The target is CdiI, a ribonuclease toxin immunity protein from Gammaproteobacteria.

Target sequence: MNELFGQPYNEADPCWVVMCYMDIMYSDGRFIRAIECIVNRWGYSTDGAYCNFPDENSPFDEEHFEGVEFSYGYPPKDEDTIVVSEAVCSKFIRLACEKYLQRHPGTIKGTVLFSLL

Starting nanobody, numbered sequentially along the chain: QVQLVESGGGMVQPGGSLRLSCAASGFDFSDFGMHWVRRAPGKGPEWVSTISSDGSTTSYADSVEGRFTISRDNAKNTLYLQMNSLKPEDTALYYCAKSQSPEGPSRMQYWGQGTQVTVSS

Predicted structure:
């Protein structure tokens, strides 16, 4: 199993973008690094899957939003972009980490991930 | 706390040089790309230059290429911008920023307060 949430996603649920993001990070071997960044309020992005945080002190207006932005695509389209609350983001992080630890119990990667939560 | 502090700005005549510094703390500096952005009076922000986390790749806006050099010292957690052949249109508040993501395309974050560069006769 190379996906934590697994396709197909329900595209009527706008949070499918968050699940897709987490699955890409997992399948690419980047899950732990991505979670480490996100819990520090740092984004983590690859070509085609993006997580961005706002910064109200930024000189760029597009960084002035509330929540956490997830998007998918080359380039992302509006329909493949969602901004979720930090509470919703935290919920998906916890759920993704629980799925990860079920598959990787007692590993150094699992132990590191647990210490971040 | 992530903190970026710019310094090295000042007044210079056209044709002069300045070296800007950006001191970084609160994150693993060597893991992230770094950027310089400037804001001229009455204008929106303009990206100036980007350097990769290990310093191996640099890029520049057309308006500064050949005159400005971005560099970093990962042992000192410091980013630099060497600005040569300065022109009046280089007058701006210069900010440094960290990439949000350690890899891939990403937005910037944790802007410093900026350092003023003024180029005038």
């Amino acid at each position: 199993m190379n996906e934590l949430f697994g396709q197909p996603y329900n595209e009527a649920d706008p949070c499918w973008v968050v699940m897709c993001y987490m699955d890409i990070m997992y399948s690419d071997g980047r899950f732990i690094r991505a979670i480490e960044c996100i819990v520090n309020r740092w984004g983590y992005s690859t070509d085609g899957a993006y997580c961005n945080f706002p910064d109200e002190n930024s000189p760029f207006d597009e960084e002035h939003f509330e929540g956490v932005e997830f998007s998918y695509g080359y380039p992302p389209k509006d329909e493949d972009t969602i901004v979720v609350s930090e509470a919703v983001c935290s919920k998906f992080i916890r759920l993704a980490c629980e799925k990860y630890l079920q598959r990787h119990p007692g590993t150094i990667k699992g132990t590191v991930l647990f210490s971040l939560l | 706390q992530v903190q970026l502090v710019e310094s090295g700005g000042g007044m210079v005549q056209p044709g002069g040089s300045l070296r800007l510094s950006c001191a970084a703390s609160g994150f693993d500096f060597s893991d992230f790309g770094m950027h310089w952005v400037r804001r001229a009076p009455g204008k929106g922000p303009e990206w100036v230059s980007t350097i990769s986390s290990d310093g191996s790749t640099t890029s520049y806006a057309d308006s500064v290429e050949g005159r400005f050099t971005i560099s970093r010292d990962n042992a000192k957690n410091t980013l630099y911008l060497q600005m040569n052949s300065l022109k009046p249109e280089d007058t701006a508040l210069y900010y440094c920023a960290k990439s949000q993501s350690p890899e891939g395309p990403s937005r910037m974050q944790y802007w410093g307060q900026g350092t003023q560069v003024t180029v005038s006769s």

Every structure and binding outcome here is a computational prediction, and none comes from an assay.

The first candidate pairs S106→I with R107→L in the nanobody's CDR3 loop, and is predicted to weaken binding. In the parent sequence, S106 only grazes the target, but R107 lies against target N52 and E63, hydrogen-bonds to the backbone of E62 and forms a salt bridge with E69. The mutant cannot be placed reliably on the target. Leucine plausibly suits this acidic patch poorly, though either mutation could be responsible.

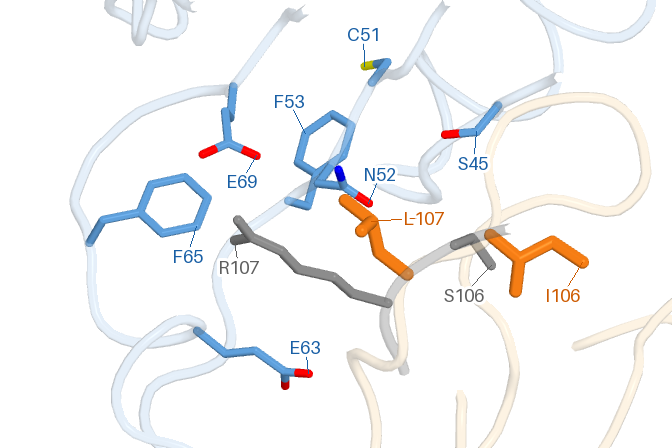
S106→I and R107→L are overlaid on the parent pose near target N52, E63 and E69, with old side chains gray, new ones orange and target residues blue. Throughout, dashed lines are the polar contacts of just the one model drawn; only those that persist from model to model count as bonds in the text.

R107→G, made alone, is also predicted to weaken binding. Glycine has no side chain to reach target E69 or rest against N52 and E63, and it makes a loop more flexible. No dependable pose emerges, but the result suggests that this position needs a substantial side chain.

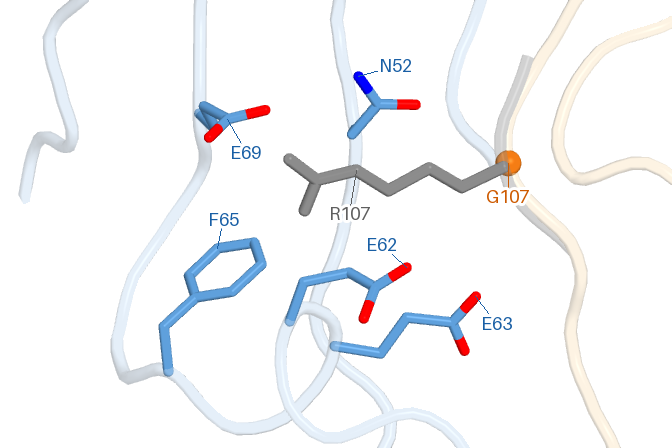
R107→G is overlaid on the parent pose beside target N52, E62, E63 and E69.

Combining Q100→K with P102→L is predicted to weaken binding. The nanobody's Q100 normally hydrogen-bonds to the backbone of target F53, while P102 nestles against target R33, C37 and Y44. The new contacts are uncertain, so the cost could lie in the added charge, the loss of proline's rigidity, or both.

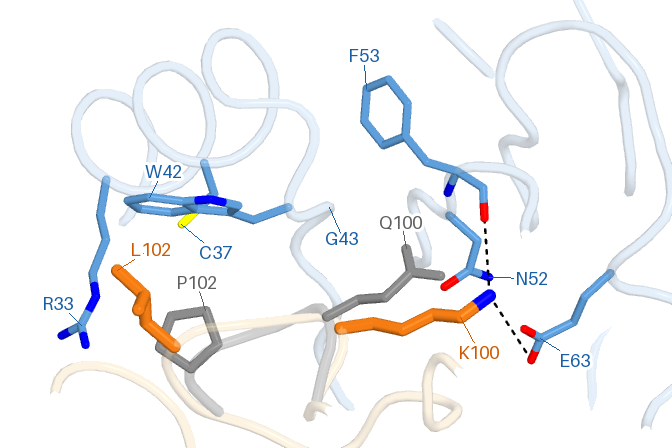
Q100→K and P102→L appear with target R33, C37, G43, N52 and F53.

In CDR1, F32→L is predicted to weaken binding. The original phenylalanine rests against target W42, and the mutant has no trustworthy placement. Leucine is still hydrophobic, so the size or flat face of the ring may be what counts beside the tryptophan.

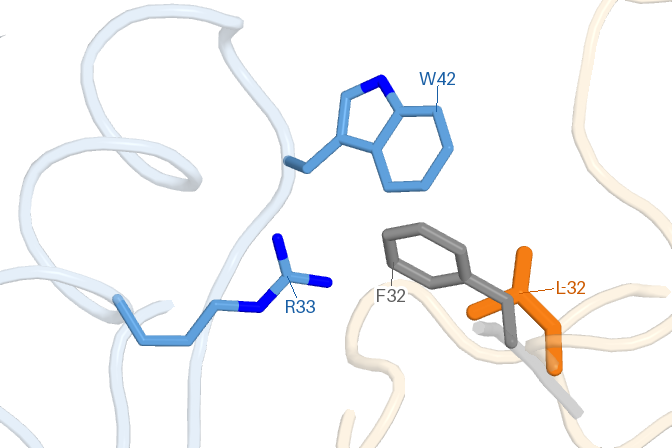
F32→L is shown next to target R33 and W42.

R107→Y is predicted to strengthen binding. Tyrosine keeps the position's backbone hydrogen bond to target N52 and its packing with N52 and E63. It trades the salt bridge to E69 for a hydrogen bond, and also lies against target F65 and E69. A ring with a polar tip seems well suited to this partly aromatic, partly acidic patch. Elsewhere, nanobody P105 meets target Y50, and nanobody Y110 gains a hydrogen bond to target W42. This candidate becomes the parent sequence.

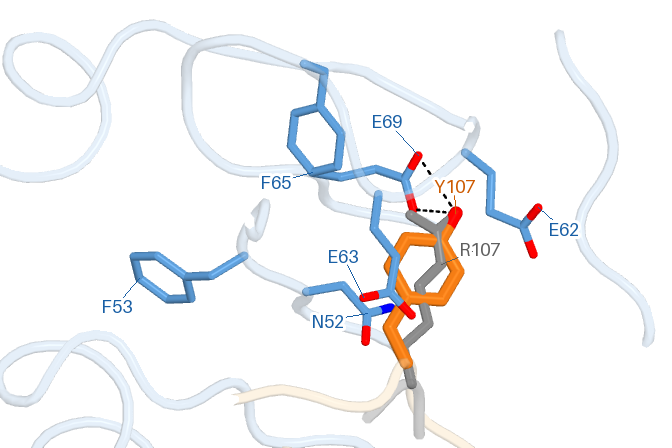
R107→Y sits among target N52, E63, F65 and E69.

Against the new parent, S99→D is predicted to weaken binding sharply. S99 has no lasting contact with the target and the mutant's pose is unresolved, so contacts do not explain the result. One possibility is that a charge here disturbs the shape of CDR3.

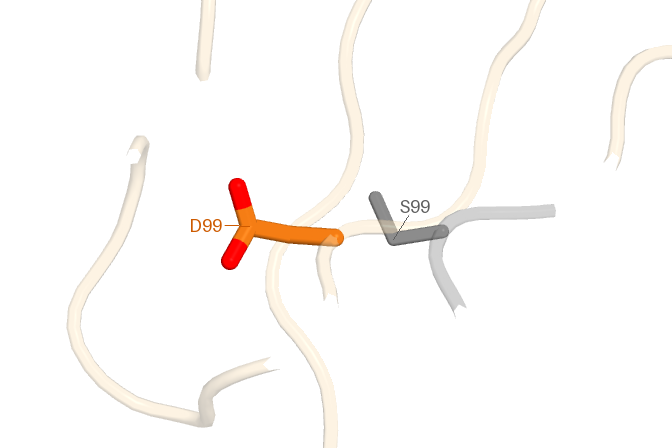
S99→D is shown with no target residue close enough to draw.

P105→V is predicted to weaken binding greatly. The proline leans on target Y50, and its backbone hydrogen-bonds to target S45. Valine is similar in size but yields no reliable complex, which hints that proline's constraint on the backbone helps hold the loop in shape.

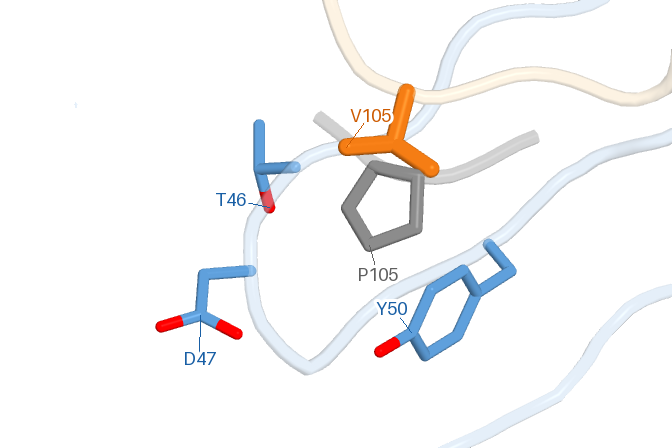
P105→V lies near target T46, D47 and Y50.

The next candidate, K98→V, is predicted to weaken binding. K98 only brushes target W42, and the valine version cannot be positioned with confidence, so the contacts offer little explanation. Sitting at the base of CDR3, the lysine may support the loop itself.

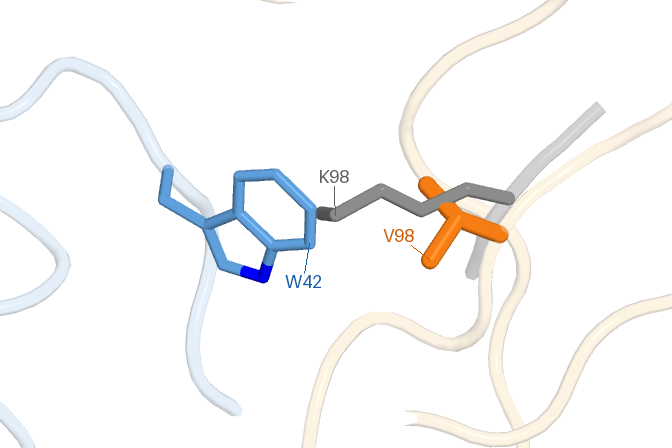
K98→V is drawn with target W42.

Together, S53→N and M108→R are predicted to strengthen binding substantially. Nanobody position 53, in CDR2, makes no steady contact before or after. M108 offered just a backbone hydrogen bond to target E63, whereas R108 lies along target N52 and E63 and forms a salt bridge with E69. That charge pairing makes arginine the likelier contributor, although the two mutations are not separated here.

The wider interface adjusts too. Nanobody G26, D28 and K98 gain contacts with target W42, while some packing is lost, including nanobody V37 against target F60. The nanobody's Y107 now rests on target Y50 and P76 and hydrogen-bonds to E69 and S71. Both mutations join Y107 in the parent sequence.

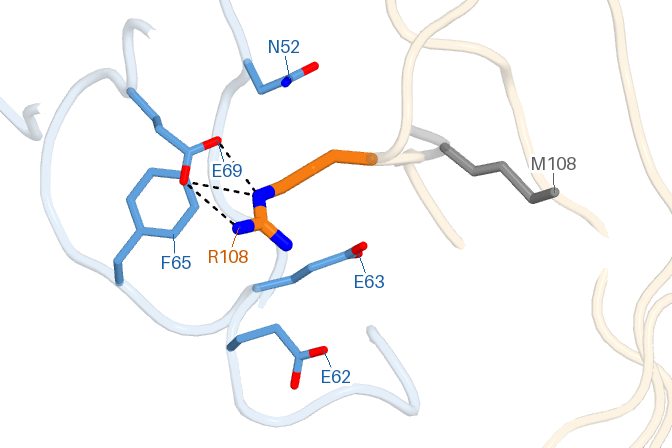
M108→R is shown near target N52, E63 and E69, with the previous binder overlaid on the new pose.

D31→F is predicted to leave binding about the same. The aspartate's salt bridge with target R33 gives way to a ring pressed against R33, C37 and Y44, while nanobody P102 loses its contact with C37. The new packing seems to roughly repay what is lost, and the parent sequence keeps D31.

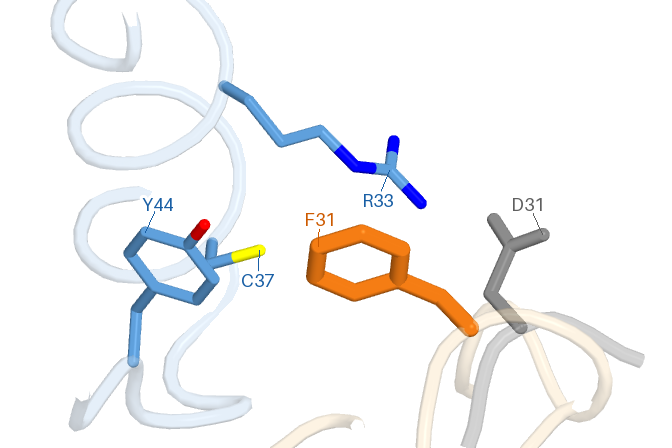
D31→F faces target R33, C37 and Y44.

Reversing a charge with R108→D is predicted to weaken binding severely. Aspartate cannot reproduce arginine's salt bridge with target E69, and it is much shorter. No credible pose is found, but repulsion from target E63 and E69 is a reasonable inference.

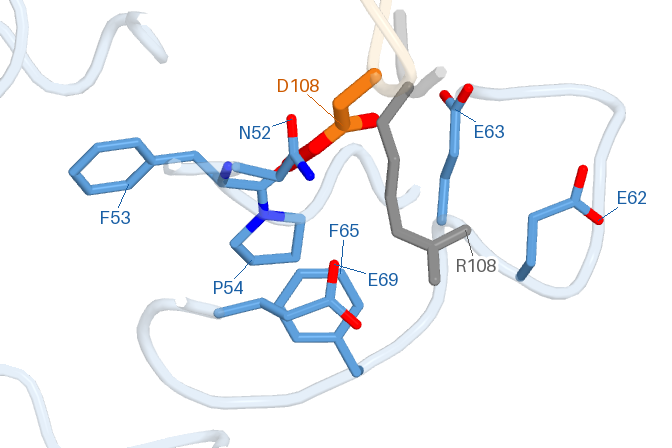
R108→D appears beside target N52, E62, E63 and E69.

Y107→R with R108→M restores the starting residues at both positions, and is predicted to weaken binding markedly. R107 takes over the salt bridge with target E69, but the tyrosine's contacts with target Y50, S71 and P76 disappear, and M108 merely skims target D55. The nanobody shifts, and its G26, F27 and D28 lose their contacts with target W42. This candidate still carries N53, so that mutation alone appears insufficient to explain the earlier gain.

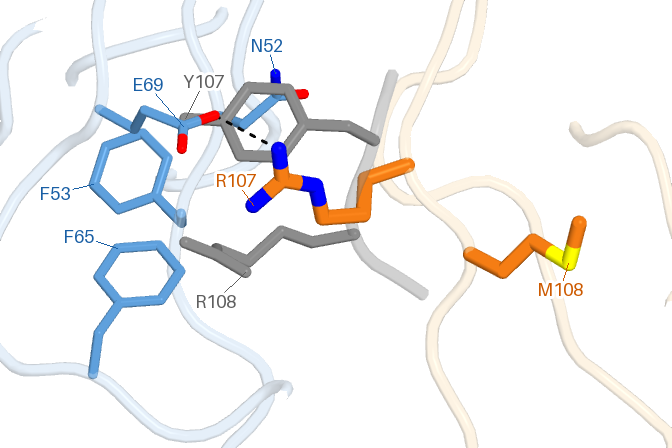
Y107→R and R108→M are shown near target N52, F65 and E69, with the parent overlaid on the new pose.

Back in CDR1, F27→G is predicted to weaken binding by a wide margin. The phenylalanine sits against target W42, which glycine hardly reaches. Nanobody K98 also loses its hydrogen bond to the W42 backbone, and contacts farther along CDR3 fall away. As at nanobody position 32, an aromatic ring seems valuable here, perhaps also as a brace for the loops.

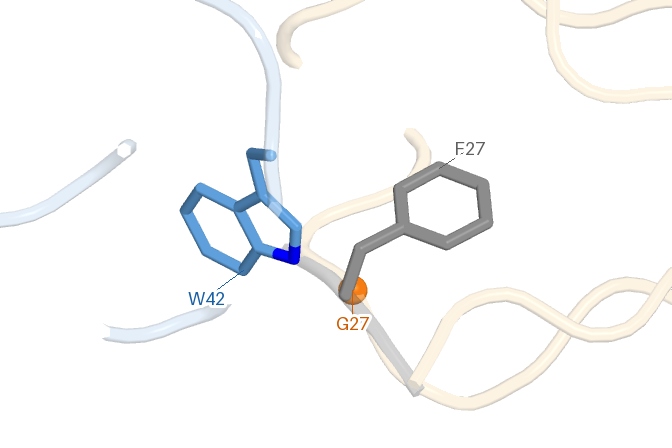
F27→G is shown beside target W42.

A candidate carrying P105→D and R108→K is predicted to weaken binding considerably. In the parent sequence, P105 touches target D47 and R108 pairs with target E69; the mutant's arrangement is unclear. Aspartate would remove the proline's constraint and bring like charges together, while lysine keeps the positive charge but lacks arginine's broad hydrogen-bonding tip. Neither can be blamed alone.

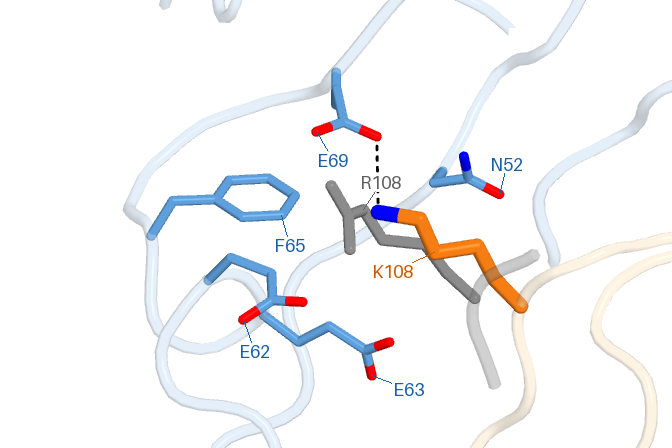
R108→K is drawn with target N52, E62, E63 and E69.

Q100→Y is predicted to weaken binding strongly. Tyrosine retains the hydrogen bond to the backbone of target F53 and fits against target G43, C51 and N52, but the position's backbone pairing moves from target Y44 to S45. Next door, nanobody S101 loses its hold on S45, and P102 leaves target C37. The larger ring may be making room for itself at its neighbors' expense.

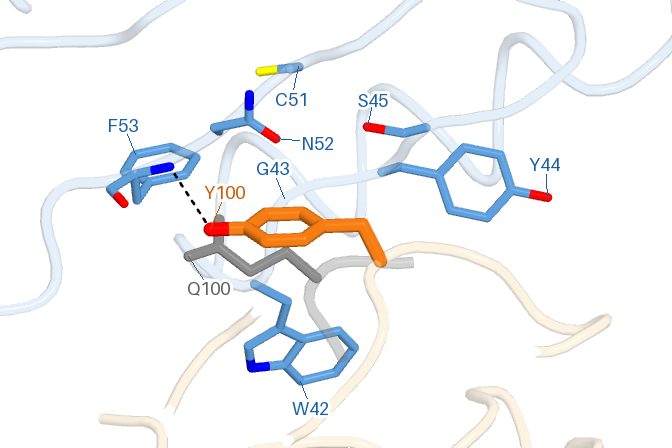
Q100→Y sits among target G43, Y44, S45, C51, N52 and F53.

R108→E is predicted to weaken binding drastically. The salt bridge with target E69 is gone, and the new carboxylate sits close to the like charge of target E63. The pose moves, taking nanobody G26, F27 and D28 off target W42. Since glutamate and aspartate both fare badly despite their different lengths, charge looks like the main problem.

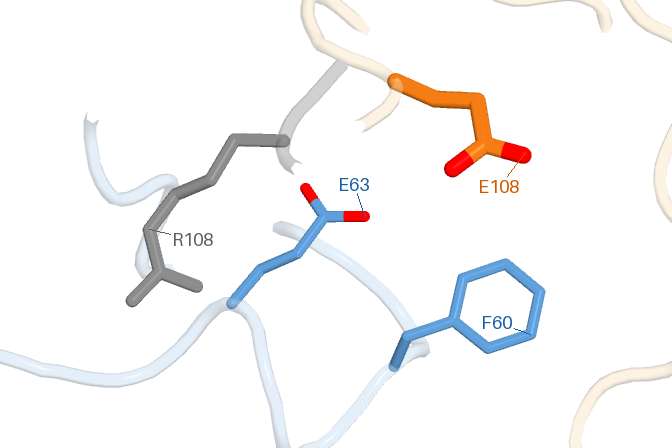
R108→E is shown near target F60 and E63, with the parent overlaid on the new pose.

Swapping an amide for an acid, Q100→E is predicted to weaken binding greatly. Q100 lies against target N52 and F53 and hydrogen-bonds to the F53 backbone. Glutamate has nearly the same shape, yet gives no convincing pose. Its charged side chain cannot donate a hydrogen bond and may be costly to bury here.

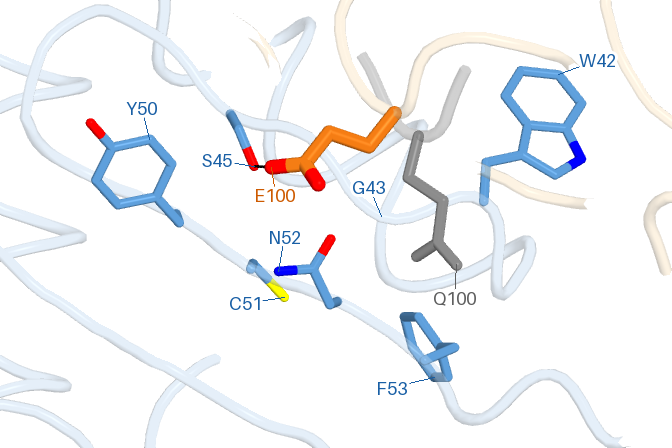
Q100→E appears with target G43, C51, N52 and F53.

Y110→G is predicted to weaken binding. The tyrosine spans target R41, W42, F53 and D55 and hydrogen-bonds to the R41 backbone, whereas glycine keeps only a faint touch on D55. A new salt bridge between nanobody D28 and target R33 apparently does not make up for the missing ring.

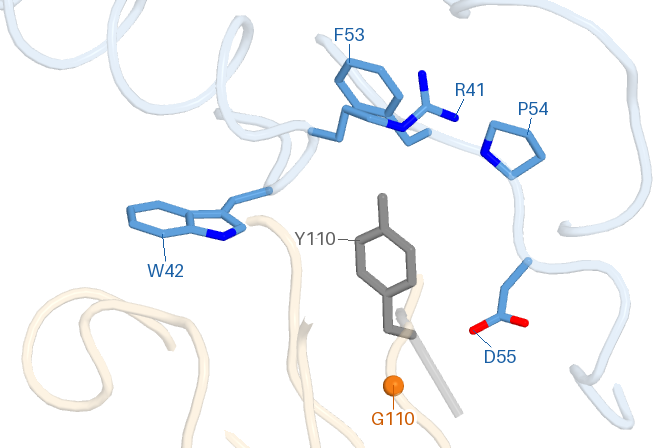
Y110→G is shown against target R41, W42, F53 and D55.

Pairing E103→D with Y110→I is predicted to weaken binding. E103 forms a salt bridge with target R30 and a hydrogen bond with target Y44, but the shorter aspartate makes no stable contact. Isoleucine keeps only the packing against target D55. Lost reach at either position could account for the result.

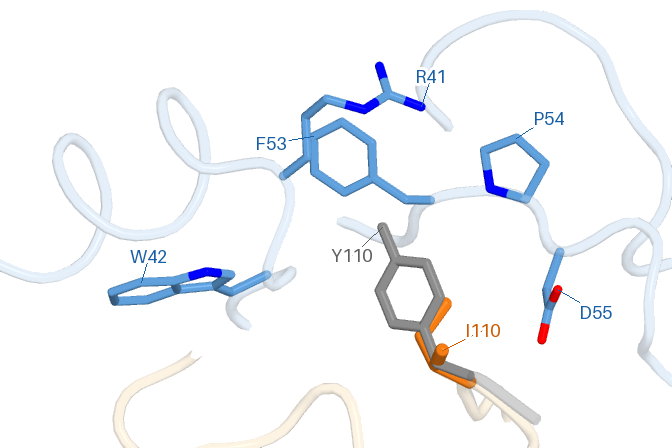
Y110→I lies near target R41, W42, F53 and D55.

The best design overall carries S53→N, R107→Y and M108→R. It has a confidently modelled interface and is predicted to bind much more strongly than the starting nanobody.

Final sequence: QVQLVESGGGMVQPGGSLRLSCAASGFDFSDFGMHWVRRAPGKGPEWVSTISNDGSTTSYADSVEGRFTISRDNAKNTLYLQMNSLKPEDTALYYCAKSQSPEGPSYRQYWGQGTQVTVSS

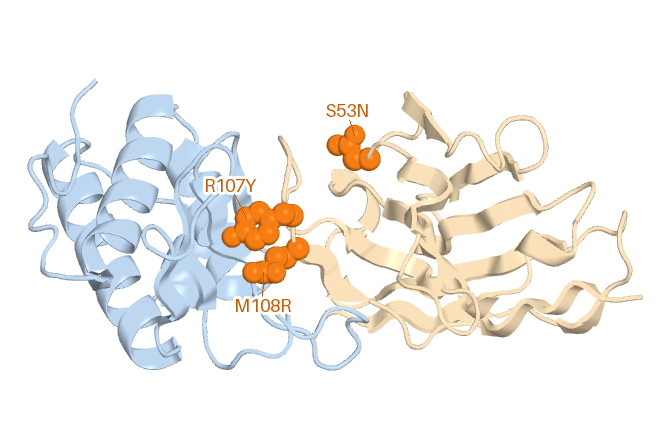
The final complex shows the target in pale blue, the nanobody in pale orange and the side chains of S53→N, R107→Y and M108→R as orange spheres.

The predictions favor a binder that engages both the target's acidic patch around E63 and E69 and its W42. For the acidic patch, they prefer arginine at nanobody position 108, next to a tyrosine at 107 that can both pack and hydrogen-bond. Around W42, they prefer aromatic rings at nanobody positions 27, 32 and 110. The framework adds P45 and W111 against target P59 and F60, though no candidate tests them.

Along CDR3, the favored loop keeps a neutral glutamine at 100 to bond with the target backbone, proline at 105, and K98 and S99 at its base. P102 and a glutamate at 103 long enough to reach target R30 also look useful, although they are changed only in double mutants. Nanobody position 31 is more forgiving, accepting either aspartate or phenylalanine.

The changes to avoid, by these predictions, are acidic side chains at nanobody positions 99, 100 and 108, a bulky ring at 100, and smaller replacements for the aromatic residues around target W42.